An arginine projects from a helix at this binding site, offering a partner both a charged tip and a long stem to pack against. It belongs to a ribosomal protein eL8/eL30/eS12/Gadd45 domain-containing protein from Bacillota, here the target of a 117-residue nanobody. All structures and outcomes below were computed from a model and, although plausible, remain untested by experiment.

Target sequence: MSLDTLKQASKVIGVKQAVKTVEKNKASKVYMAQDADERIVRSLRDVCQQNHVPIEMVTTMSELGKACGIEVGAAAVAVLR

Starting nanobody: EVQLVESGGGLVQPGGSLTLSCAASGFTFSSHNMAWYRQAPGKKRELVAFIYKEGSPVYMDSVKGRFTISRDNAKNSVYLQMNSLRAEDTAVYYCAAYNPRLKSFSWGQGTLVTVSS

A model of the two together, with the target as the first chain:
Amino acid sequence: MSLDTLKQASKVIGVKQAVKTVEKNKASKVYMAQDADERIVRSLRDVCQQNHVPIEMVTTMSELGKACGIEVGAAAVAVLR
Amino acid sequence: EVQLVESGGGLVQPGGSLTLSCAASGFTFSSHNMAWYRQAPGKKRELVAFIYKEGSPVYMDSVKGRFTISRDNAKNSVYLQMNSLRAEDTAVYYCAAYNPRLKSFSWGQGTLVTVSS
């Protein structure tokens, strides 16, 4: 799934929501913004690795938020299965 | 001025290995996240591996377990060890440095990797 289609995809936005979704085995992919602080996204990265959920890095939180069709930046987004 | 110079590309048979290197200058290397991207013919440039300034890596799923990104802050260099190469890994590989002030990447010239019998 590419960023171009993320706006229309079933998804959860935000690091805490993405972690829950990955833990419940409901995520097919996670996007993380490169300009988000590593400490903020660390738990999400770890659970994705543990659960074999692919991570794609997006340049900025602003770009990720825009790809989701929201007016604010996003540090992470999980795409639902 | 930021300069990124890739090297190590070449022709290799399936199952083979290559090590790509990227020499960086013109910025404080140890304070920047670094990445390798690739672009295959007719495809968009895509992230292969990313490494935080703290040294934690992130890989695209198709290369996980085969490729290893690493950095050497003393040499201002980032590396991509590529093992178990496949035809679909054929691409131009680009080193990238994320500039947090400009919120954009600086790019190298690329180094061609061809995996073919």
């Amino acid at each position: 799934m590419s960023l171009d289609t993320l706006k229309q995809a079933s998804k959860v936005i935000g690091v805490k929501q993405a972690v829950k979704t990955v833990e419940k085995n409901k995520a097919s992919k996670v996007y993380m913004a490169q300009d988000a602080d590593e400490r903020i996204v660390r738990s999400l990265r770890d659970v994705c690795q543990q659960n074999h959920v692919p991570i794609e890095m997006v340049t900025t939180m602003s770009e990720l938020g825009k790809a989701c069709g929201i007016e604010v930046g996003a540090a992470a987004v999980a795409v639902l299965r | 001025e930021v300069q990124l110079v890739e090297s190590g590309g070449g022709l290799v048979q399936p199952g083979g290995s290559l090590t790509l290197s990227c020499a960086a200058s013109g910025f404080t290397f140890s304070s920047h996240n670094m990445a390798w991207y690739r672009q295959a013919p007719g495809k968009k440039r895509e992230l292969v591996a990313f490494i935080y300034k703290e040294g934690s890596p992130v890989y695209m799923d198709s290369v996980k377990g085969r490729f290893t990104i690493s950095r050497d802050n003393a040499k201002n260099s980032v590396y991509l060890q590529m093992n178990s190469l496949r035809a679909e890994d054929t691409a131009v590989y680009y080193c990238a440095a994320y500039n947090p002030r400009l919120k954009s990447f600086s790019w190298g010239q690329g180094t061609l990797v061809t995996v073919s019998s």

Residues are numbered sequentially along each chain, without an antibody numbering scheme. In the starting design, the binder's CDR2 placed Phe50 against target Gln34 and Met57, Tyr52 against Glu38, and Val58 against Arg45, Ile55 and Met57, while its Ser56 hydrogen-bonded to Arg45. CDR3 set Tyr98 on target Asp35 and Thr59, and Phe105 on Gln34 and Thr59. The framework contributed Tyr37, Leu47 and Asp61. This design was the first baseline, the running best against which each step was compared.

## Step 1: Positions 52 and 53

The pair p.Tyr52Phe + p.Lys53Arg ranked worse than the baseline. Binder Tyr52 had rested on target Glu38, whereas Lys53 had no consistent partner. Both substitutions were conservative, removing a hydroxyl and exchanging one cation for another, but the variant could not be placed reliably, so its contacts offered no explanation.

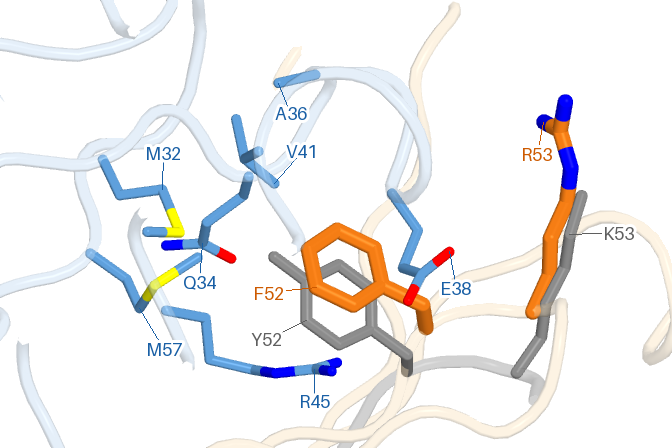
The site of p.Tyr52Phe + p.Lys53Arg, with old side chains gray, new ones orange and target residues, including Glu38 and Arg45, blue. In every panel, a dashed line is a polar contact in that particular model; some don't hold up in repeat predictions, and the text doesn't count them.

## Step 2: Positions 50 and 98

Predicted affinity fell with p.Phe50Lys + p.Tyr98Gln. The binder's two rings had covered target Gln34, Met57, Asp35 and Thr59. Flexible polar chains probably replaced those broad surfaces poorly, although no dependable model of the complex emerged.

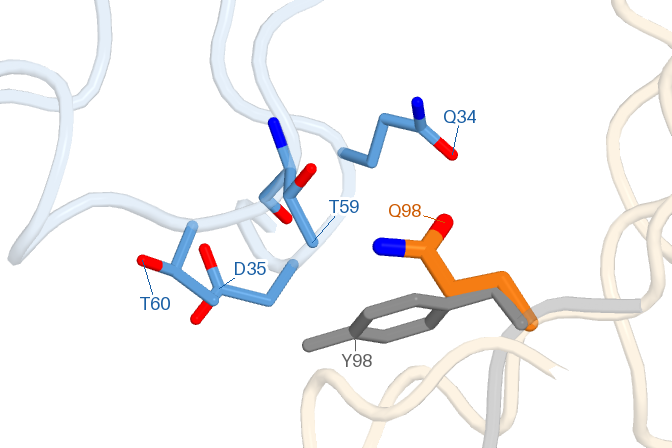
The p.Tyr98Gln substitution, overlaid on the baseline pose near target Asp35 and Thr59.

## Step 3: Positions 57 and 103

With p.Pro57Gly + p.Lys103Tyr, the design scored below the baseline. Binder Pro57 had only grazed target Arg45 and Gln49, as Lys103 had Thr59 and Thr60. The new arrangement was uncertain; glycine may have loosened a CDR2 backbone that proline had restrained.

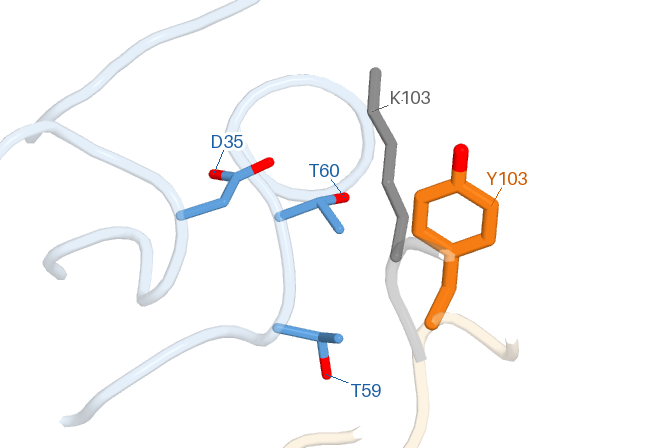
The p.Lys103Tyr substitution beside target Asp35, Thr59 and Thr60.

## Step 4: Positions 50 and 52

The combination p.Phe50Tyr + p.Tyr52Val was inferior by the score. It added a hydroxyl to the ring lying on target Gln34 and Met57 and removed the ring lying on Glu38. Either could have disturbed packing, and the model settled on no clear orientation.

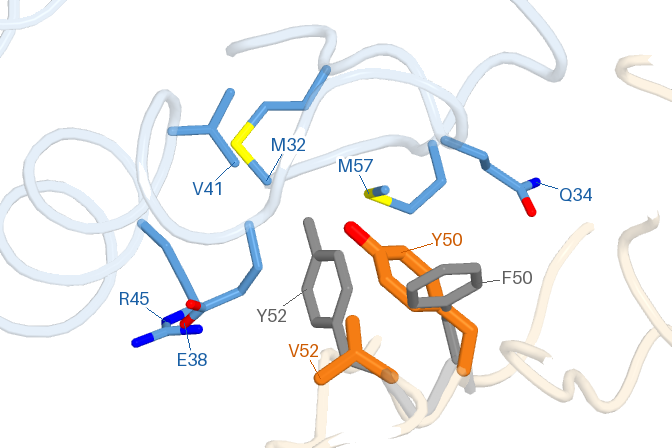
The pair p.Phe50Tyr + p.Tyr52Val, overlaid on the baseline pose near target Gln34, Glu38 and Met57.

## Step 5: Positions 50 and 105

Adding two hydroxyls through p.Phe50Tyr + p.Phe105Tyr lowered predicted affinity. Both binder phenylalanines had touched target Gln34, with Phe50 also meeting Met57 and Phe105 meeting Thr59. Burying a hydroxyl without a partner is costly, a possible cause that the poorly defined complex could not confirm.

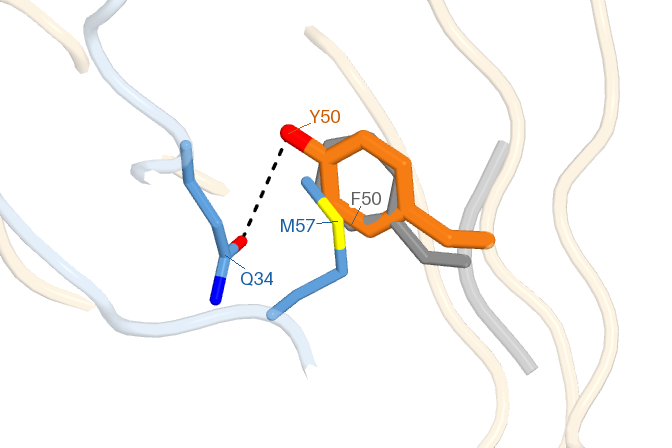
The p.Phe50Tyr substitution beside target Gln34 and Met57.

## Step 6: Charges at 50 and 52

The variant p.Phe50Glu + p.Tyr52Arg ranked worse, leaving the starting design as the baseline. Arginine might in principle have paired with target Glu38, but no trustworthy placement showed this. Glutamate was probably ill suited to replace a ring against the nonpolar side chain of target Met57.

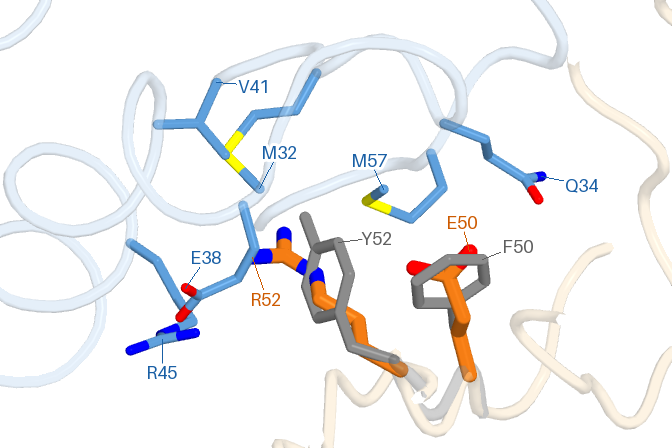
The pair p.Phe50Glu + p.Tyr52Arg, overlaid on the baseline pose near target Glu38, Arg45 and Met57.

## Step 7: Positions 52, 53 and 56

Predicted affinity rose with p.Tyr52Phe + p.Lys53Arg + p.Ser56Phe, and all three entered the baseline. Where binder Ser56 had hydrogen-bonded to target Arg45, Phe56 lay against Arg45, Gln49 and Ile55. The ring at position 52 moved from target Glu38 to Arg45, and binder Arg53 formed a salt bridge with Glu38, though close to the like charge of target Arg42.

The whole binder shifted. Its Tyr37 gained a hydrogen bond to target Thr59, which Tyr98 no longer touched, and its Glu54 and Asp61 formed salt bridges with target Arg45 and Lys29, respectively. Because the other two substitutions had ranked worse in step 1, p.Ser56Phe made the difference in this background, probably by extending the packed surface.

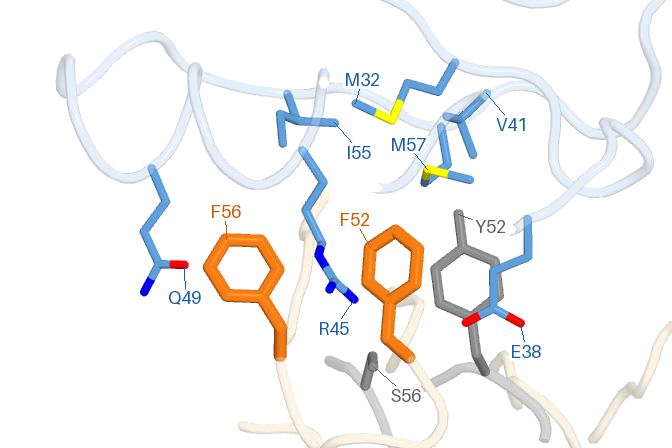
The substitutions p.Tyr52Phe + p.Ser56Phe near target Glu38, Arg45, Gln49 and Ile55.

## Step 8: Positions 33 and 105

The pair p.Asn33Asp + p.Phe105Trp scored far below the new baseline. Binder Asn33 had brushed target Glu38, so aspartate may have introduced repulsion. Tryptophan may also have been too bulky where Phe105 had fitted against target Gln34, Thr59 and Thr60. The predicted geometry was too doubtful to decide.

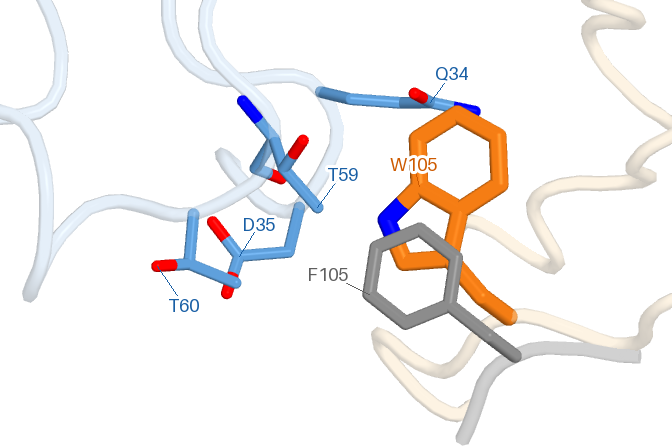
The p.Phe105Trp substitution, overlaid on the baseline pose near target Gln34, Thr59 and Thr60.

## Step 9: Positions 35 and 53

The design carrying p.Ala35Ser + p.Arg53Tyr ranked better and became the baseline. Binder Tyr53 gave up the salt bridge to target Glu38 but still packed against it, and a hydrogen bond to target Arg42 replaced the close approach of two positive charges. Binder position 35 remained in marginal contact with target Gln34. Relief of repulsion was thus the more visible explanation, although neither substitution was tested alone.

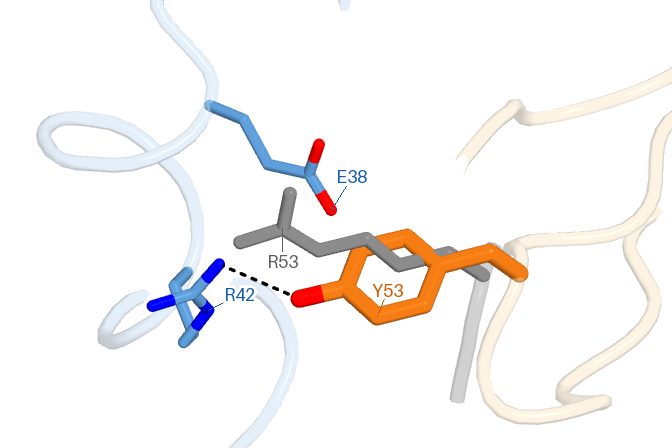
The p.Arg53Tyr substitution beside target Glu38 and Arg42.

## Step 10: Positions 58 and 98

Predicted affinity fell steeply with p.Val58Arg + p.Tyr98Lys. Binder Val58 had sat on the target strand at Ile55, Glu56 and Met57, and Tyr98 on target Asp35. Despite those nearby acids, the two cations yielded no convincing complex, suggesting that opposite charge could not make up for lost fit.

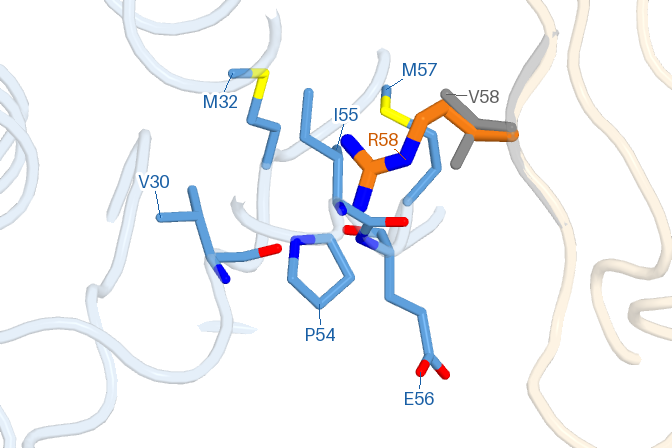
The p.Val58Arg substitution, overlaid on the baseline pose near target Ile55, Glu56 and Met57.

## Step 11: Positions 54, 98 and 105

The set p.Glu54Ile + p.Tyr98Thr + p.Phe105His was far inferior by the score. Binder Ile54 packed against target Glu38 and Arg45, avoiding repulsion from the first but forfeiting the salt bridge to the second. Thr98 still touched target Asp35, while His105 met target Thr59 and Thr60 and left Gln34.

Binder Asn33 and Lys103 gained hydrogen bonds to the target backbone, but Asp61 lost its salt bridge to target Lys29, and Tyr37 and Val58 each lost some packing. The new contacts apparently did not compensate for the lost salt bridges and smaller CDR3 side chains.

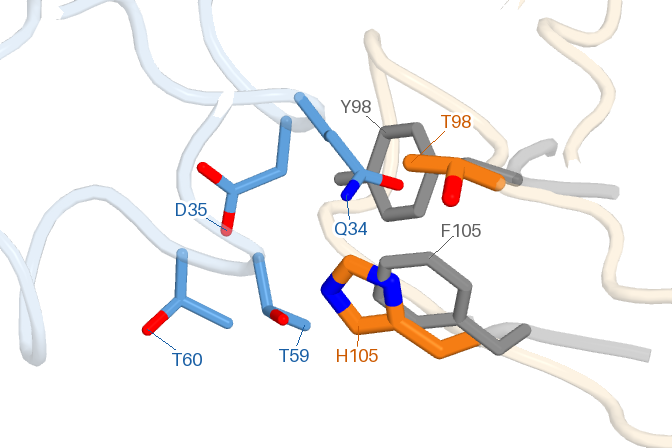
The substitutions p.Tyr98Thr + p.Phe105His near target Gln34, Asp35, Thr59 and Thr60.

## Step 12: Positions 33, 35 and 54

After p.Asn33Tyr + p.Ser35Pro + p.Glu54Val, the design ranked far worse. The two CDR1 residues had only skimmed the target, but valine could not preserve the salt bridge from binder Glu54 to target Arg45. Proline may also have distorted the nanobody's backbone. No reliable structure was available to separate these effects.

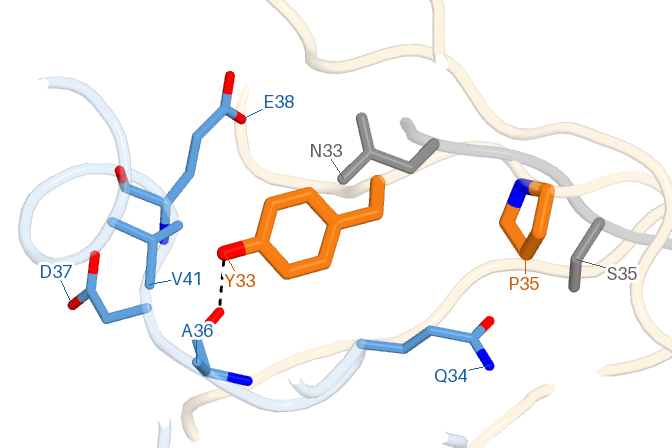
The substitutions p.Asn33Tyr + p.Ser35Pro near target Gln34 and Glu38.

## Step 13: Positions 35, 50 and 98

A large fall in predicted affinity followed p.Ser35Thr + p.Phe50Ser + p.Tyr98Ser, and the binder's placement became uncertain. As in step 2, the rings covering target Gln34, Met57 and Asp35 were removed together. Serines were probably too small to fill the vacated space.

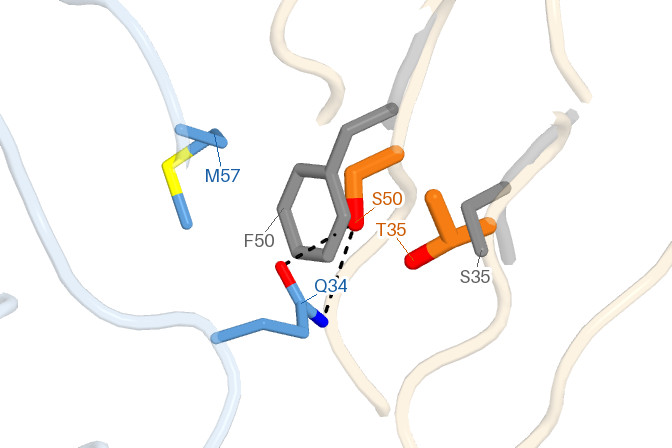
The substitutions p.Ser35Thr + p.Phe50Ser beside target Gln34 and Met57.

## Step 14: Positions 52, 56 and 58

The variant p.Phe52Leu + p.Phe56Ile + p.Val58Asn scored far below the baseline. Both binder rings on target Arg45 became branched chains, and a polar amide replaced the valine on target Ile55 and Met57. Flat rings can stack on arginine as branched chains cannot, but without a credible pose this remained only one possible cause.

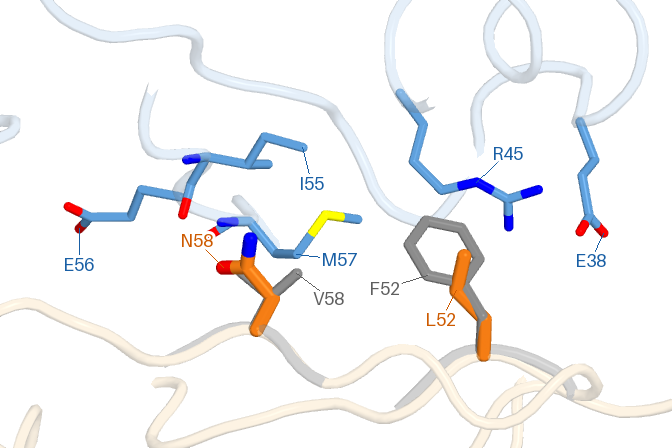
The substitutions p.Phe52Leu + p.Val58Asn, overlaid on the baseline pose near target Arg45, Ile55 and Met57.

## Step 15: Positions 52, 56 and 98

With p.Phe52Tyr + p.Phe56Ser + p.Tyr98Phe, predicted affinity fell sharply. Two binder positions reverted to their starting residues, and the ring on target Asp35 lost its hydroxyl. The new contacts were unresolved, but step 7 suggested that losing Phe56 from target Arg45, Gln49 and Ile55 contributed.

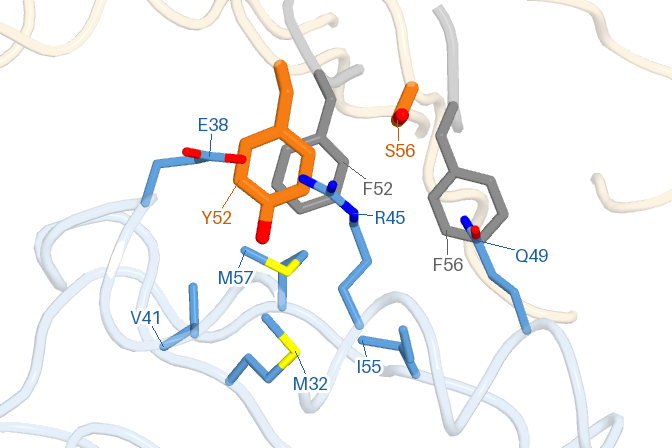
The substitutions p.Phe52Tyr + p.Phe56Ser near target Arg45, Gln49 and Ile55.

## Step 16: Positions 52 and 99

The pair p.Phe52Asp + p.Asn99Ile was superior by the score and was carried forward. Binder Asp52 kept the contact that phenylalanine had made with target Arg45 and added a salt bridge. Binder Glu54 lost its own bridge to Arg45 and now lay near the like charge of target Asp46. Elsewhere, Leu47 reached target Gln34 and Val58 withdrew from target Glu56.

A short carboxylate plausibly suited the arginine while Phe56 still supplied a ring beside it. Position 99 had no steady target contact before or after, although an indirect effect on CDR3 could not be excluded.

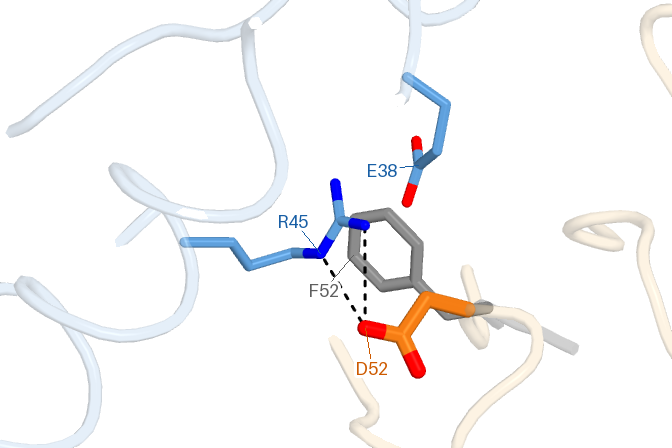
The p.Phe52Asp substitution beside target Glu38 and Arg45.

## Step 17: Positions 50 and 58

Against this baseline, p.Phe50Leu + p.Val58Phe ranked far worse. Binder Phe50 had spanned target Gln34, Arg45 and Met57, with Val58 alongside on Ile55 and Met57. Both positions stayed hydrophobic, yet no well-defined complex resulted, suggesting that shape mattered as well as nonpolar character.

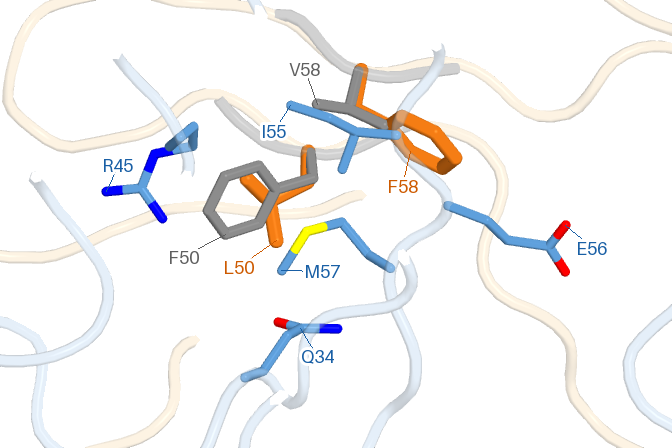
The pair p.Phe50Leu + p.Val58Phe, overlaid on the baseline pose near target Gln34, Ile55 and Met57.

## Step 18: Positions 53 and 105

The combination p.Tyr53Arg + p.Phe105Tyr scored far below the baseline. It put a cation in place of the tyrosine that had hydrogen-bonded to target Arg42, and added a hydroxyl to the ring on target Gln34 and Thr59. Renewed repulsion or an unsatisfied hydroxyl may have been responsible, but the variant's orientation was too uncertain to tell.

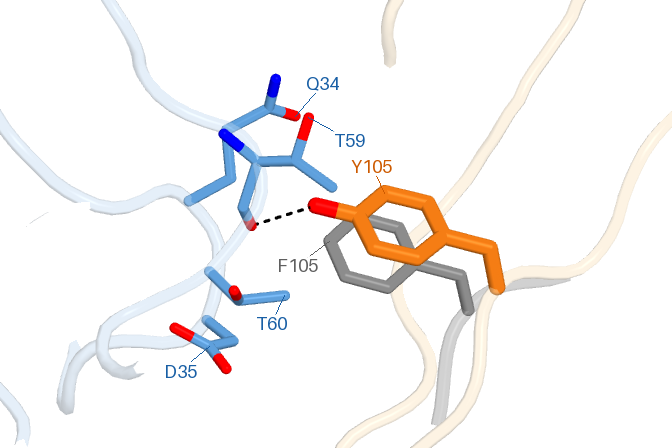
The p.Phe105Tyr substitution near target Gln34 and Thr59.

## What the target favored

The best design overall came from step 16. It carried p.Ala35Ser + p.Tyr52Asp + p.Lys53Tyr + p.Ser56Phe + p.Asn99Ile relative to the start, ranked far better than that design, and had a confidently predicted interface.

Final nanobody: EVQLVESGGGLVQPGGSLTLSCAASGFTFSSHNMSWYRQAPGKKRELVAFIDYEGFPVYMDSVKGRFTISRDNAKNSVYLQMNSLRAEDTAVYYCAAYIPRLKSFSWGQGTLVTVSS

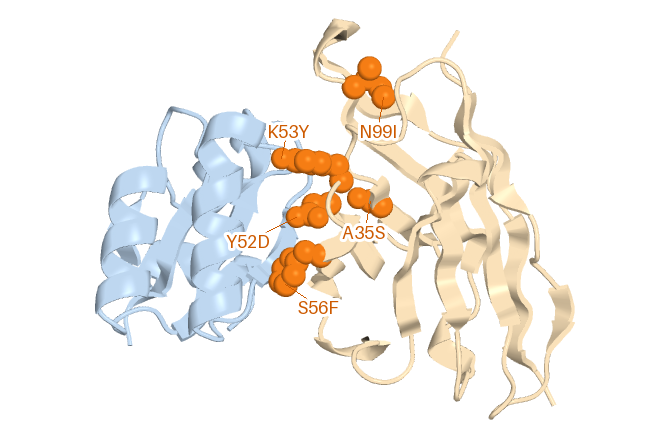
The whole final complex, with the target pale blue, the binder pale orange and side chains that differ from the start as orange spheres.

On the target's helical face, the predictions favored surrounding Arg45 with a short acid at binder position 52 and a phenylalanine at 56 that also reached target Gln49 and Ile55. Between the opposite charges of target Glu38 and Arg42, they favored a neutral tyrosine at 53, able both to pack and to hydrogen-bond.

Over target Met57, the preferred binder surface was nonpolar, made of Leu47, Phe50 and a compact Val58. The target's loops were covered by binder rings, Tyr98 on Asp35 and Phe105 on Gln34 and Thr59. Hydrogen bonds completed the interface, from binder Asn33 to target Glu38, Ser35 to Gln34, and Tyr37 to Gln34 and Thr59.

The predictions argued against charged or polar replacements at binder positions 50 and 58, a cation beside target Arg42, and leaving target Arg45 without an acidic partner. Every variant that altered Phe50, Val58, Tyr98 or Phe105 ranked worse, even when the change was conservative. Because those substitutions always came with others, the results favored preserving this packing surface as a whole, without establishing each residue's share.